The target is a bacterial DUF4258 domain-containing protein.

Target sequence: MSFYISRHAAEKLQQRRIPEDLLDAVLQNPQQIIDDSDGAKIYQSQVLFPNGKLYLLRAVVYERTQPLIVSMVYKTTQISRYWRSE

Starting minibinder sequence: MSEEERILRAAEAFLEEAVRRNPGMTEGEAGLLYVREAERLGEGLDSDEFPRLVLREYNRWVERRAQ

Computed backbone of the complex, before any changes:
């Protein structure tokens, strides 16, 4: 499965200091995929970052294109806010 | 109308022309074209909402054509 990283998402990776290999791991094997608005999905995983902190790494993925499009990427420590307990 | 709305309408017009010139274009190909054109026209925007608007408008375009 291949992904196009949008210009906006690429800029956010740099700005938010998200390693590309961690994003790739989330895209290839997400721990959760959640329905989002407007036909998008959220691929997300709890990921240990190089600084030793645990973050929820979230990618907004549009699945109706070929390749799939990653439109946004961010990380948060507010895991319980976004994590599905089921 | 907002700058974002103007950009999305221009990207849609570009997509409509591309589809007319290549009727065999798949939905997947059309979507990539639309997104990349919106990115080109929106260069310099620093808006987290714009990427969401792009996807929303493309999804609506697809639904309109599917009838």
């Amino acid at each position: 499965m291949s992904f196009y990283i949008s210009r906006h998402a690429a800029e956010k990776l740099q700005q938010r200091r998200i390693p590309e290999d961690l994003l790739d791991a989330v895209l290839q094997n997400p721990q959760q995929i959640i329905d989002d608005s407007d036909g998008a999905k959220i691929y997300q995983s709890q990921v240990l970052f190089p600084n030793g902190k645990l973050y929820l790494l979230r990618a907004v993925v549009y699945e109706r294109t070929q390749p799939l499009i990653v439109s946004m990427v961010y990380k948060t420590t507010q895991i319980s806010r976004y994590w599905r307990s089921e | 109308m907002s700058e974002e709305e103007r950009i999305l309408r221009a990207a849609e017009a570009f997509l409509e022309e591309a589809v007319r010139r290549n009727p065999g274009m798949t939905e997947g190909e059309a979507g990539l074209l639309y997104v990349r054109e919106a990115e080109r026209l929106g260069e310099g925007l620093d808006s987290d909402e714009f990427p969401r608007l792009v996807l929303r408008e493309y999804n609506r375009w697809v639904e309109r054509r599917a009838q």

All structures and effects on binding described here are computed, not measured.

## Mutant 1

With Gly28 to Glu, Val35 to Phe, Glu43 to Asp and Asn59 to Glu, is the binder worse than the starting design? No, it is predicted to bind far better. Val35 touches only target Ile69, whereas the larger Phe35 also reaches target Tyr4 and Ser6. Glu59 turns a hydrogen bond with target Arg64 into a salt bridge and hydrogen-bonds to target Tyr62, although binder Glu27 loses its own bridge to that arginine. Glu28 lies against target Thr65 and Gln66, and Asp43 keeps the salt bridge to target Arg7. Broader packing and charge pairing may both contribute. All four substitutions carry forward in the running best.

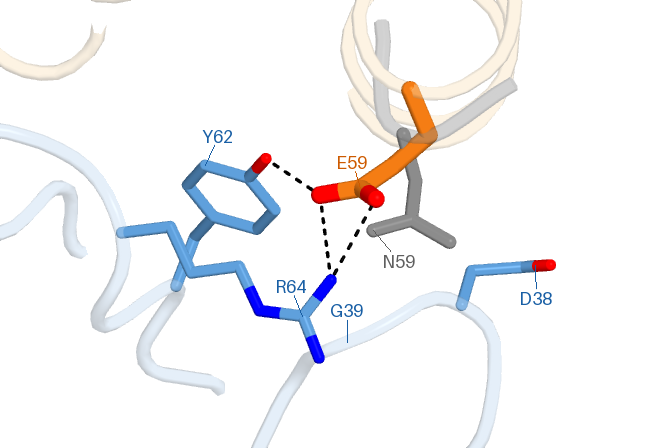
Asn59 to Glu near target Asp38, Gly39, Tyr62 and Arg64, with the old side chain gray, the new one orange and target residues blue. Here and below, any dashes link polar atoms that lie close in one sampled model; a bond that most other predictions lack is treated as absent in the text.

## Mutant 2

Would Leu32 to Tyr, Gly42 to Asp, Leu45 to Gln and Leu55 to Asn be a step backward? Yes, predicted binding worsens sharply. Tyr32 keeps the leucine's contacts and adds target Gln66, while Asn55 stays against target Tyr62. Asp42 gains a backbone hydrogen bond to target Arg7, but binder Asp43 loses its salt bridge there. That loss, or the cost of burying polar groups in place of leucines, may outweigh the gains.

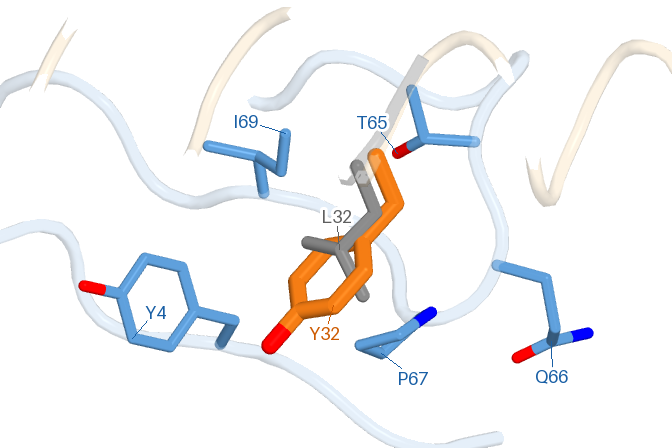
Leu32 to Tyr beside target Tyr4, Thr65, Gln66, Pro67 and Ile69.

## Mutant 3

Is the mutant with Glu39 to Arg, Asp43 to Tyr, Ser47 to Ala and Tyr58 to Glu worse at binding the target than the running best? Yes, it is predicted to be far worse. No reliable complex emerges, leaving only the old contacts as a guide. Binder Glu39 hydrogen-bonds to target Tyr4 and the backbone of target Arg7, whose charge pairs with binder Asp43. Removing both acids and adding a positive charge probably disrupts this patch.

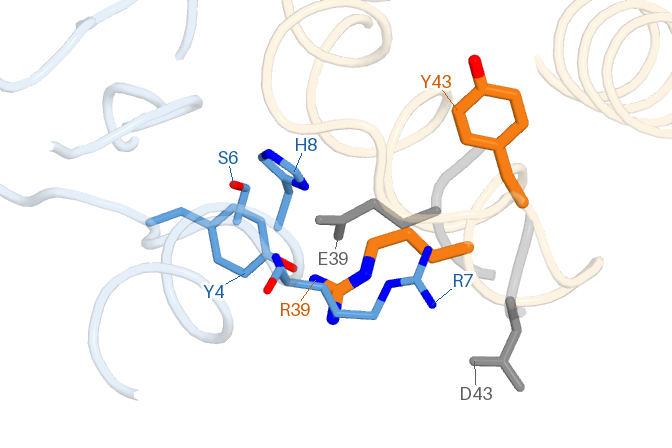
Glu39 to Arg and Asp43 to Tyr, laid onto the earlier pose, near target Tyr4, Ser6, Arg7 and His8.

## Mutant 4

Were the binder to carry Gly42 to Glu and Glu59 to Phe, how would it fare? The prediction is worse than for the running best. Glu42 finds no lasting partner. Phe59 rests against target Arg64, but its nonpolar ring can supply neither the salt bridge to that residue nor the hydrogen bond to target Tyr62, a plausible source of the decline.

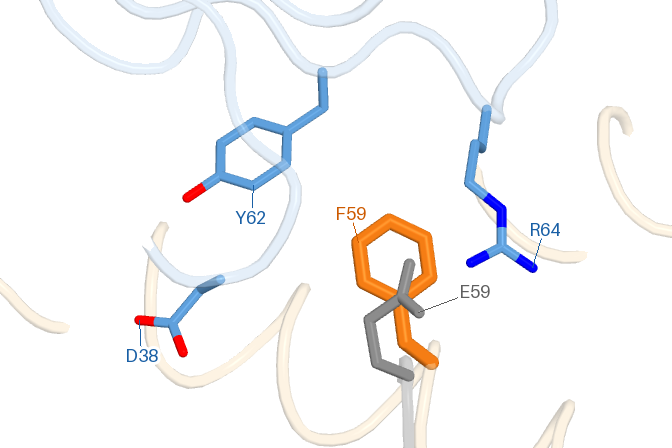
Glu59 to Phe beside target Asp38, Tyr62 and Arg64.

## Mutant 5

Would Glu28 to Trp, Arg56 to His and Glu59 to Trp help or hurt? They are predicted to hurt badly, and the binder cannot be placed with confidence. In the running best, Arg56 pairs with target Asp38 and Glu59 with target Arg64. Giving up both salt bridges while accommodating two bulky rings may be too costly.

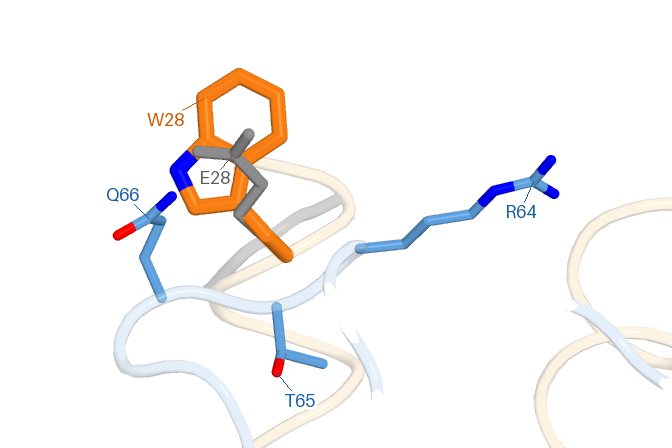
Glu28 to Trp beside target Arg64, Thr65 and Gln66.

## Mutant 6

Should we worry about Glu28 to Asp, Glu39 to Lys, Leu55 to Phe and Arg56 to Ile? Yes, binding is predicted to be much worse, with no dependable bound structure. Lysine reverses the charge of binder Glu39 beside target Arg7, and isoleucine cannot replace the salt bridge from binder Arg56 to target Asp38. Poorer charge matching is a reasonable inference.

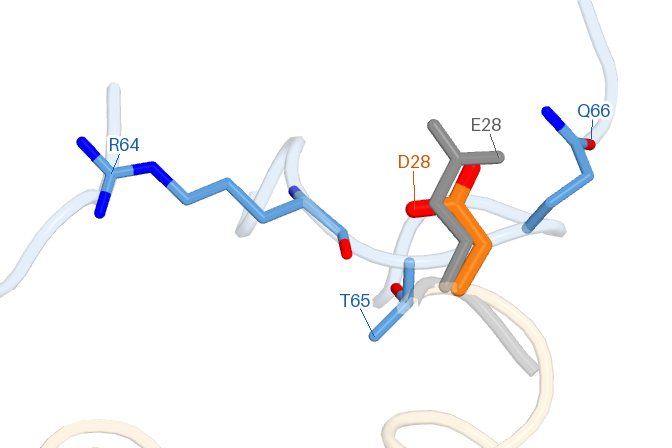
Glu28 to Asp, laid onto the earlier pose, near target Arg64, Thr65 and Gln66.

## Mutant 7

Is the mutant with Glu28 to Gln, Glu39 to Asp and Glu59 to Ser worse than the running best? Yes, its computed binding is far worse. Asp39 retains the glutamate's hydrogen bonds, but nearby binder residues Leu32 and Phe35 lose their packing against target Tyr4. Gln28 lets go of target Gln66, and little Ser59 reaches neither Tyr62 nor Arg64 on the target. New salt bridges from the binder's loop apparently fail to compensate.

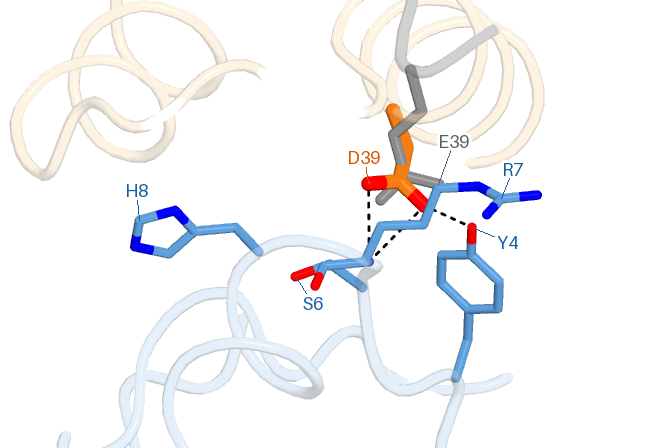
Glu39 to Asp beside target Tyr4, Ser6, Arg7 and His8.

## Mutant 8

Would Glu28 to Pro, Leu32 to Phe, Gly42 to Glu and Glu59 to Asn be a step backward? No, the prediction is more like standing still. Pro28 makes a backbone hydrogen bond with target Gln66, and Phe32 preserves the hydrophobic contacts with target Tyr4, Pro67 and Ile69. Asn59 gives up a salt bridge but hydrogen-bonds to target Tyr62, Arg64 and the Asp38 backbone, while Glu42 pairs with target Arg7. Gains and losses seem to balance, and the running best stays unchanged.

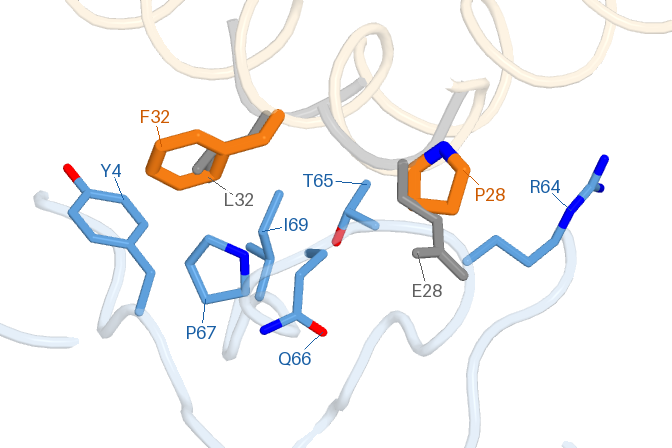
Leu32 to Phe and Glu28 to Pro near target Tyr4, Gln66, Pro67 and Ile69.

## Mutant 9

Do Asp48 to Phe and Tyr58 to Trp make the design worse at binding the target? Yes, far worse in the prediction, which yields no trustworthy complex. Binder Asp48 sits against target His8 and pairs with target Lys12, whereas binder Tyr58 only grazes target Tyr62. Losing the loop's acid is a likely cause, though the larger ring at position 58 could also interfere.

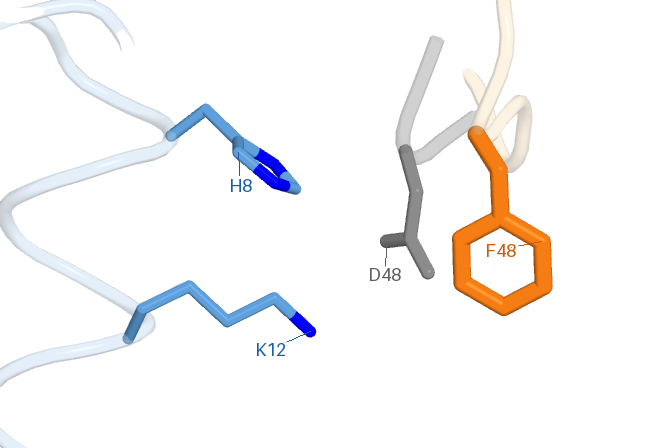
Asp48 to Phe, laid onto the earlier pose, near target His8 and Lys12.

## Mutant 10

How would the binder fare with Glu27 to Asp, Phe35 to Glu, Arg36 to Ala and Asp48 to Asn? It is expected to do far worse, and its placement is uncertain. A charge replaces the ring covering target Tyr4 and Ile69, alanine trims away another contact with that tyrosine, and neutral asparagine cannot form the salt bridge to target Lys12. Any of these could contribute.

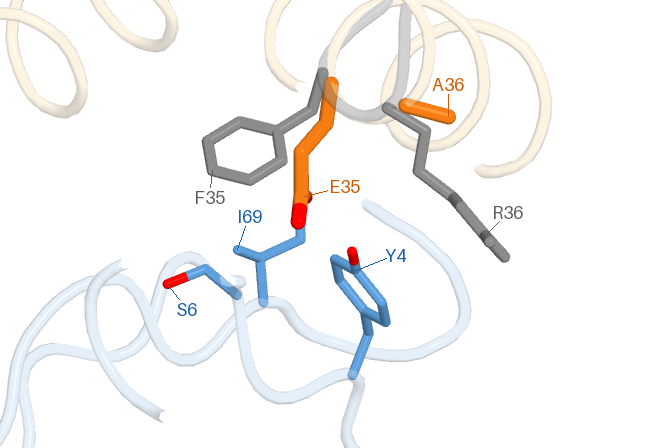
Phe35 to Glu and Arg36 to Ala, laid onto the earlier pose, near target Tyr4, Ser6 and Ile69.

## Mutant 11

Would Glu28 to Trp, Asp43 to Gln and Gly44 to Asn help or hurt the interaction? They hurt the modelled binding greatly. Trp28 adds contact with target Arg64, but binder Glu59 stops packing there. Gln43 offers target Arg7 a backbone hydrogen bond in place of a salt bridge, and Asn44 has no stable partner. The lost charge pair may matter more than the added surface.

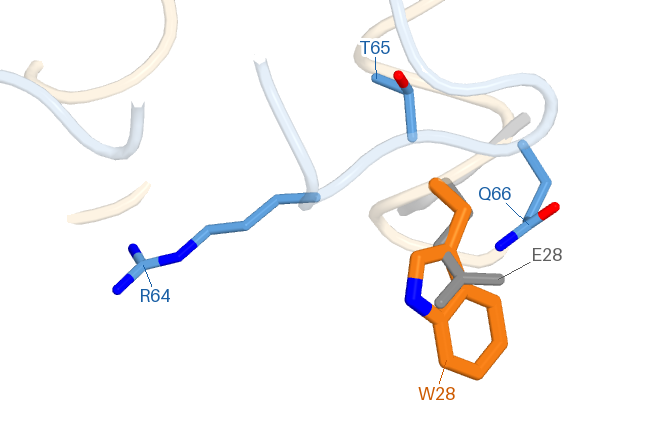
Glu28 to Trp near target Arg64, Thr65 and Gln66.

## Mutant 12

Are Leu32 to His, Glu39 to Asp and Ser47 to Ala cause for concern? Yes, predicted binding falls steeply, and no convincing bound arrangement appears. Histidine brings polarity to where Leu32 meets target Tyr4, Pro67 and Ile69. Aspartate keeps the charge of Glu39 but is one carbon shorter, so reach may matter here too.

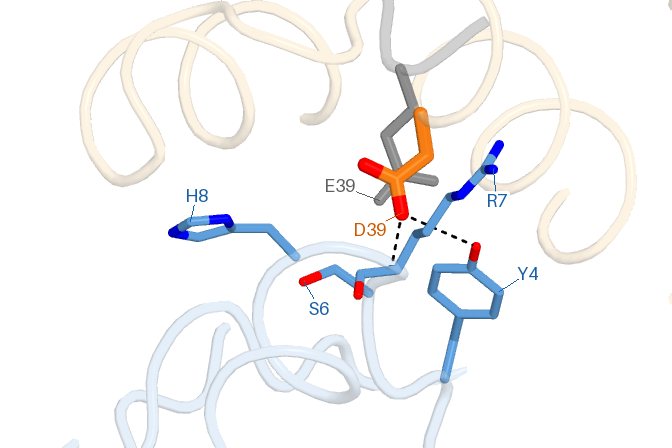
Glu39 to Asp near target Tyr4, Ser6, Arg7 and His8.

## Mutant 13

Is the mutant with Gly31 to Ala, Arg36 to Glu and Asp48 to Tyr worse than the running best? Yes, it is predicted to be much worse, with a structure too uncertain to interpret. The acid facing target Lys12 is again removed. The mutant also replaces the arginine lying on target Tyr4 and adds a methyl near target Thr65, so the blame cannot be assigned to one site.

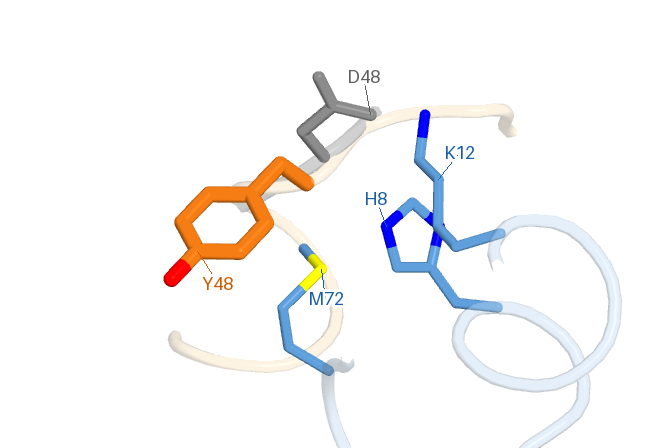
Asp48 to Tyr, laid onto the earlier pose, near target His8, Lys12 and Met72.

## Mutant 14

Would Arg40 to Ala, Tyr58 to Val and Val62 to Gln set the binder back? No, they are a predicted step forward. Binder Val62 has no persistent contact, but the longer, polar Gln62 hydrogen-bonds to target Tyr62 and the backbone of target Arg64. Val58 settles against target Tyr62, which the old ring only brushes, and position 40 stays out of steady contact. These gains seem to outweigh the contacts lost by binder Arg56 and Glu59. All three substitutions join the running best.

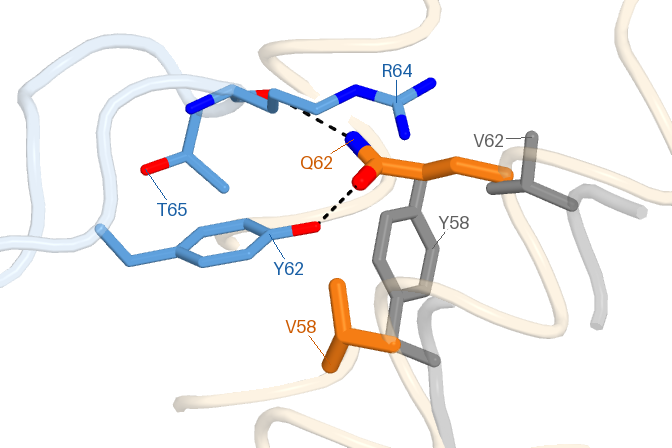
Val62 to Gln and Tyr58 to Val beside target Tyr62, Arg64 and Thr65.

## Mutant 15

With Glu29 to Leu, Leu32 to Thr and Leu55 to Ile, is the design worse at binding the target? Yes, it is computed to be far worse. Thr32 hydrogen-bonds to the target backbone at Gln66 and Pro67 but gives up the leucine's packing on target Tyr4, Thr65 and Ile69. Leu29 hardly engages, Ile55 adds contact with target Ile69, and binder Arg52 loses its salt bridge to target Asp38. Hydrogen bonds at position 32 appear a poor trade for hydrophobic coverage.

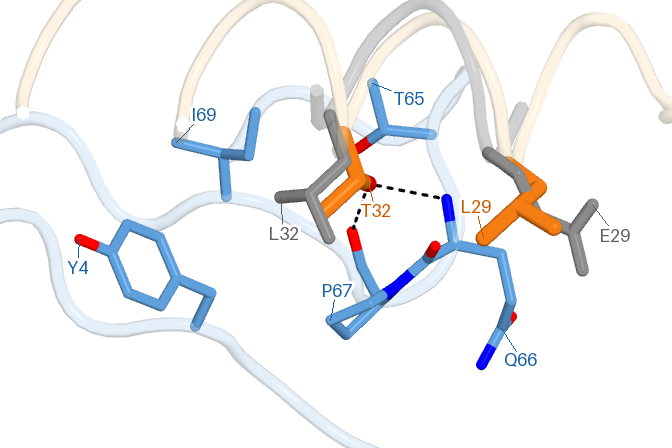
Leu32 to Thr and Glu29 to Leu near target Tyr4, Thr65, Gln66, Pro67 and Ile69.

## Mutant 16

Were the binder to carry Asp46 to Glu and Glu63 to Asp, how would it compare? It is predicted to bind better, and both substitutions enter the running best. Neither acid at position 46 holds a contact with the target, and both acids at position 63 form a salt bridge with target Arg64. The contacts do not explain this gain.

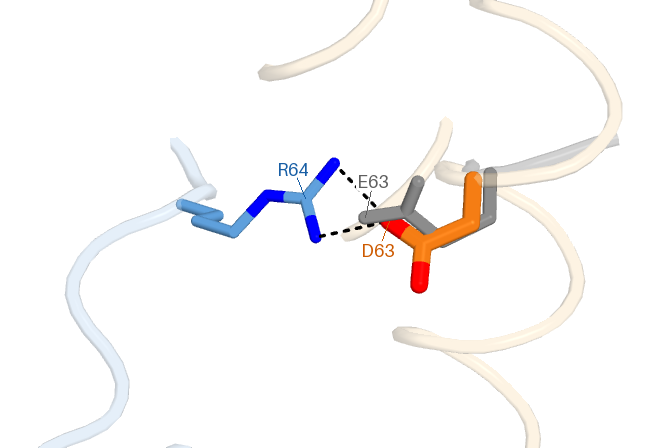
Glu63 to Asp beside target Arg64.

## Mutant 17

Would Glu39 to Asp, Leu55 to Phe and Glu59 to Tyr help or hurt? They are expected to hurt severely, and the complex cannot be modelled reliably. Binder Leu55 and Glu59 both lie against target Tyr62, where two added rings may cause crowding. The acid facing target Tyr4 and Arg7 is also shortened again.

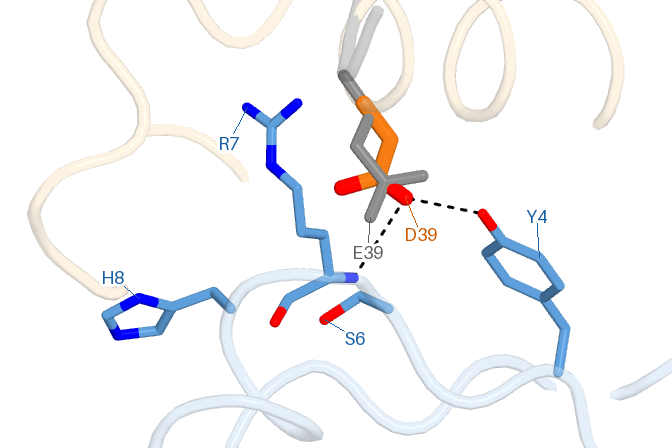
Glu39 to Asp with target Tyr4, Ser6, Arg7 and His8.

## Mutant 18

Should we fear for binding with Glu28 to Arg, Arg52 to Gln and Glu59 to Asp? Yes, it is predicted to worsen greatly, with no well-defined complex. Binder Glu28 lies along target Arg64, Thr65 and Gln66, so an arginine there could be repelled. Gln52 cannot keep the salt bridge to target Asp38, and Asp59 may fall short of target Tyr62.

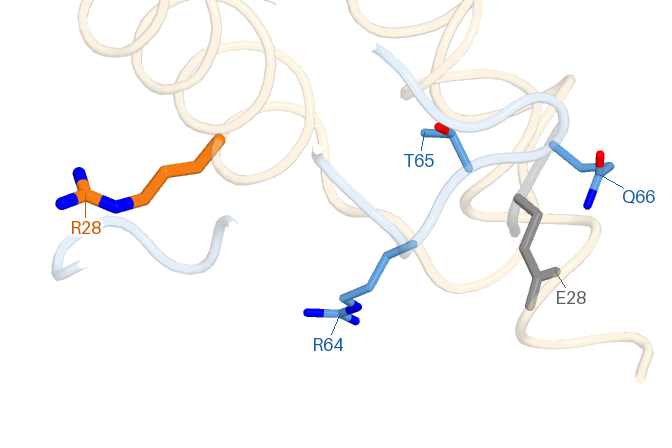
Glu28 to Arg, laid onto the earlier pose, near target Arg64, Thr65 and Gln66.

## What the predictions favor

The best design overall is mutant 16, which also carries the substitutions of mutants 1 and 14. It is predicted to bind far better than the start, with a confidently modelled interface.

Final sequence: MSEEERILRAAEAFLEEAVRRNPGMTEEEAGLLYFREAEALGDGLESDEFPRLVLREVERWQDRRAQ

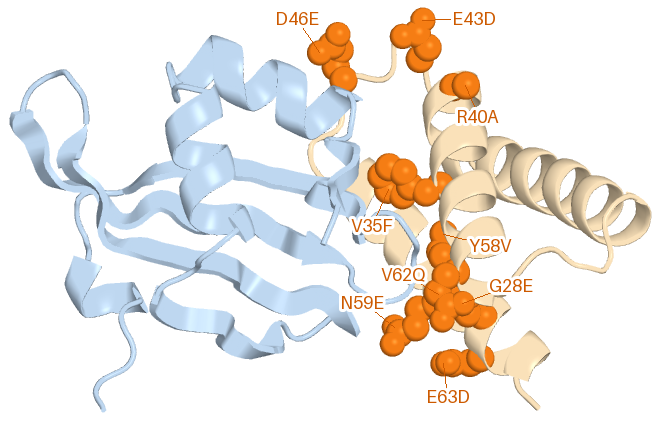
The final complex, with the target pale blue, the binder pale orange and side chains that differ from the start as orange spheres.

Because substitutions come in groups, the preferences at single positions are inferences. On the binder's second helix, the predictions favor hydrophobic cover for target Tyr4, Pro67 and Ile69, with Leu or possibly Phe at position 32 and Phe at 35. Glu at 28 fits along the target loop around Gln66, and Pro appears tolerated.

Around this patch they favor matched charges. Binder Glu39 and Asp43 face target Arg7, binder Asp48 pairs with target Lys12, binder Glu27 and Asp63 with target Arg64, and binder Arg52 and Arg56 with target Asp38. On the third helix, Leu55 and Val58 provide aliphatic packing against target Tyr62, alongside Glu or Asn at 59 and a hydrogen-bonding Gln at 62.

The changes to avoid are those seen in mutants with poorer predicted binding: shortening Glu39 or reversing its charge, removing the acids at 43 or 48, putting polar groups at 32 or 35, placing Trp or Arg at 28, and introducing aromatic rings at 55 or 59.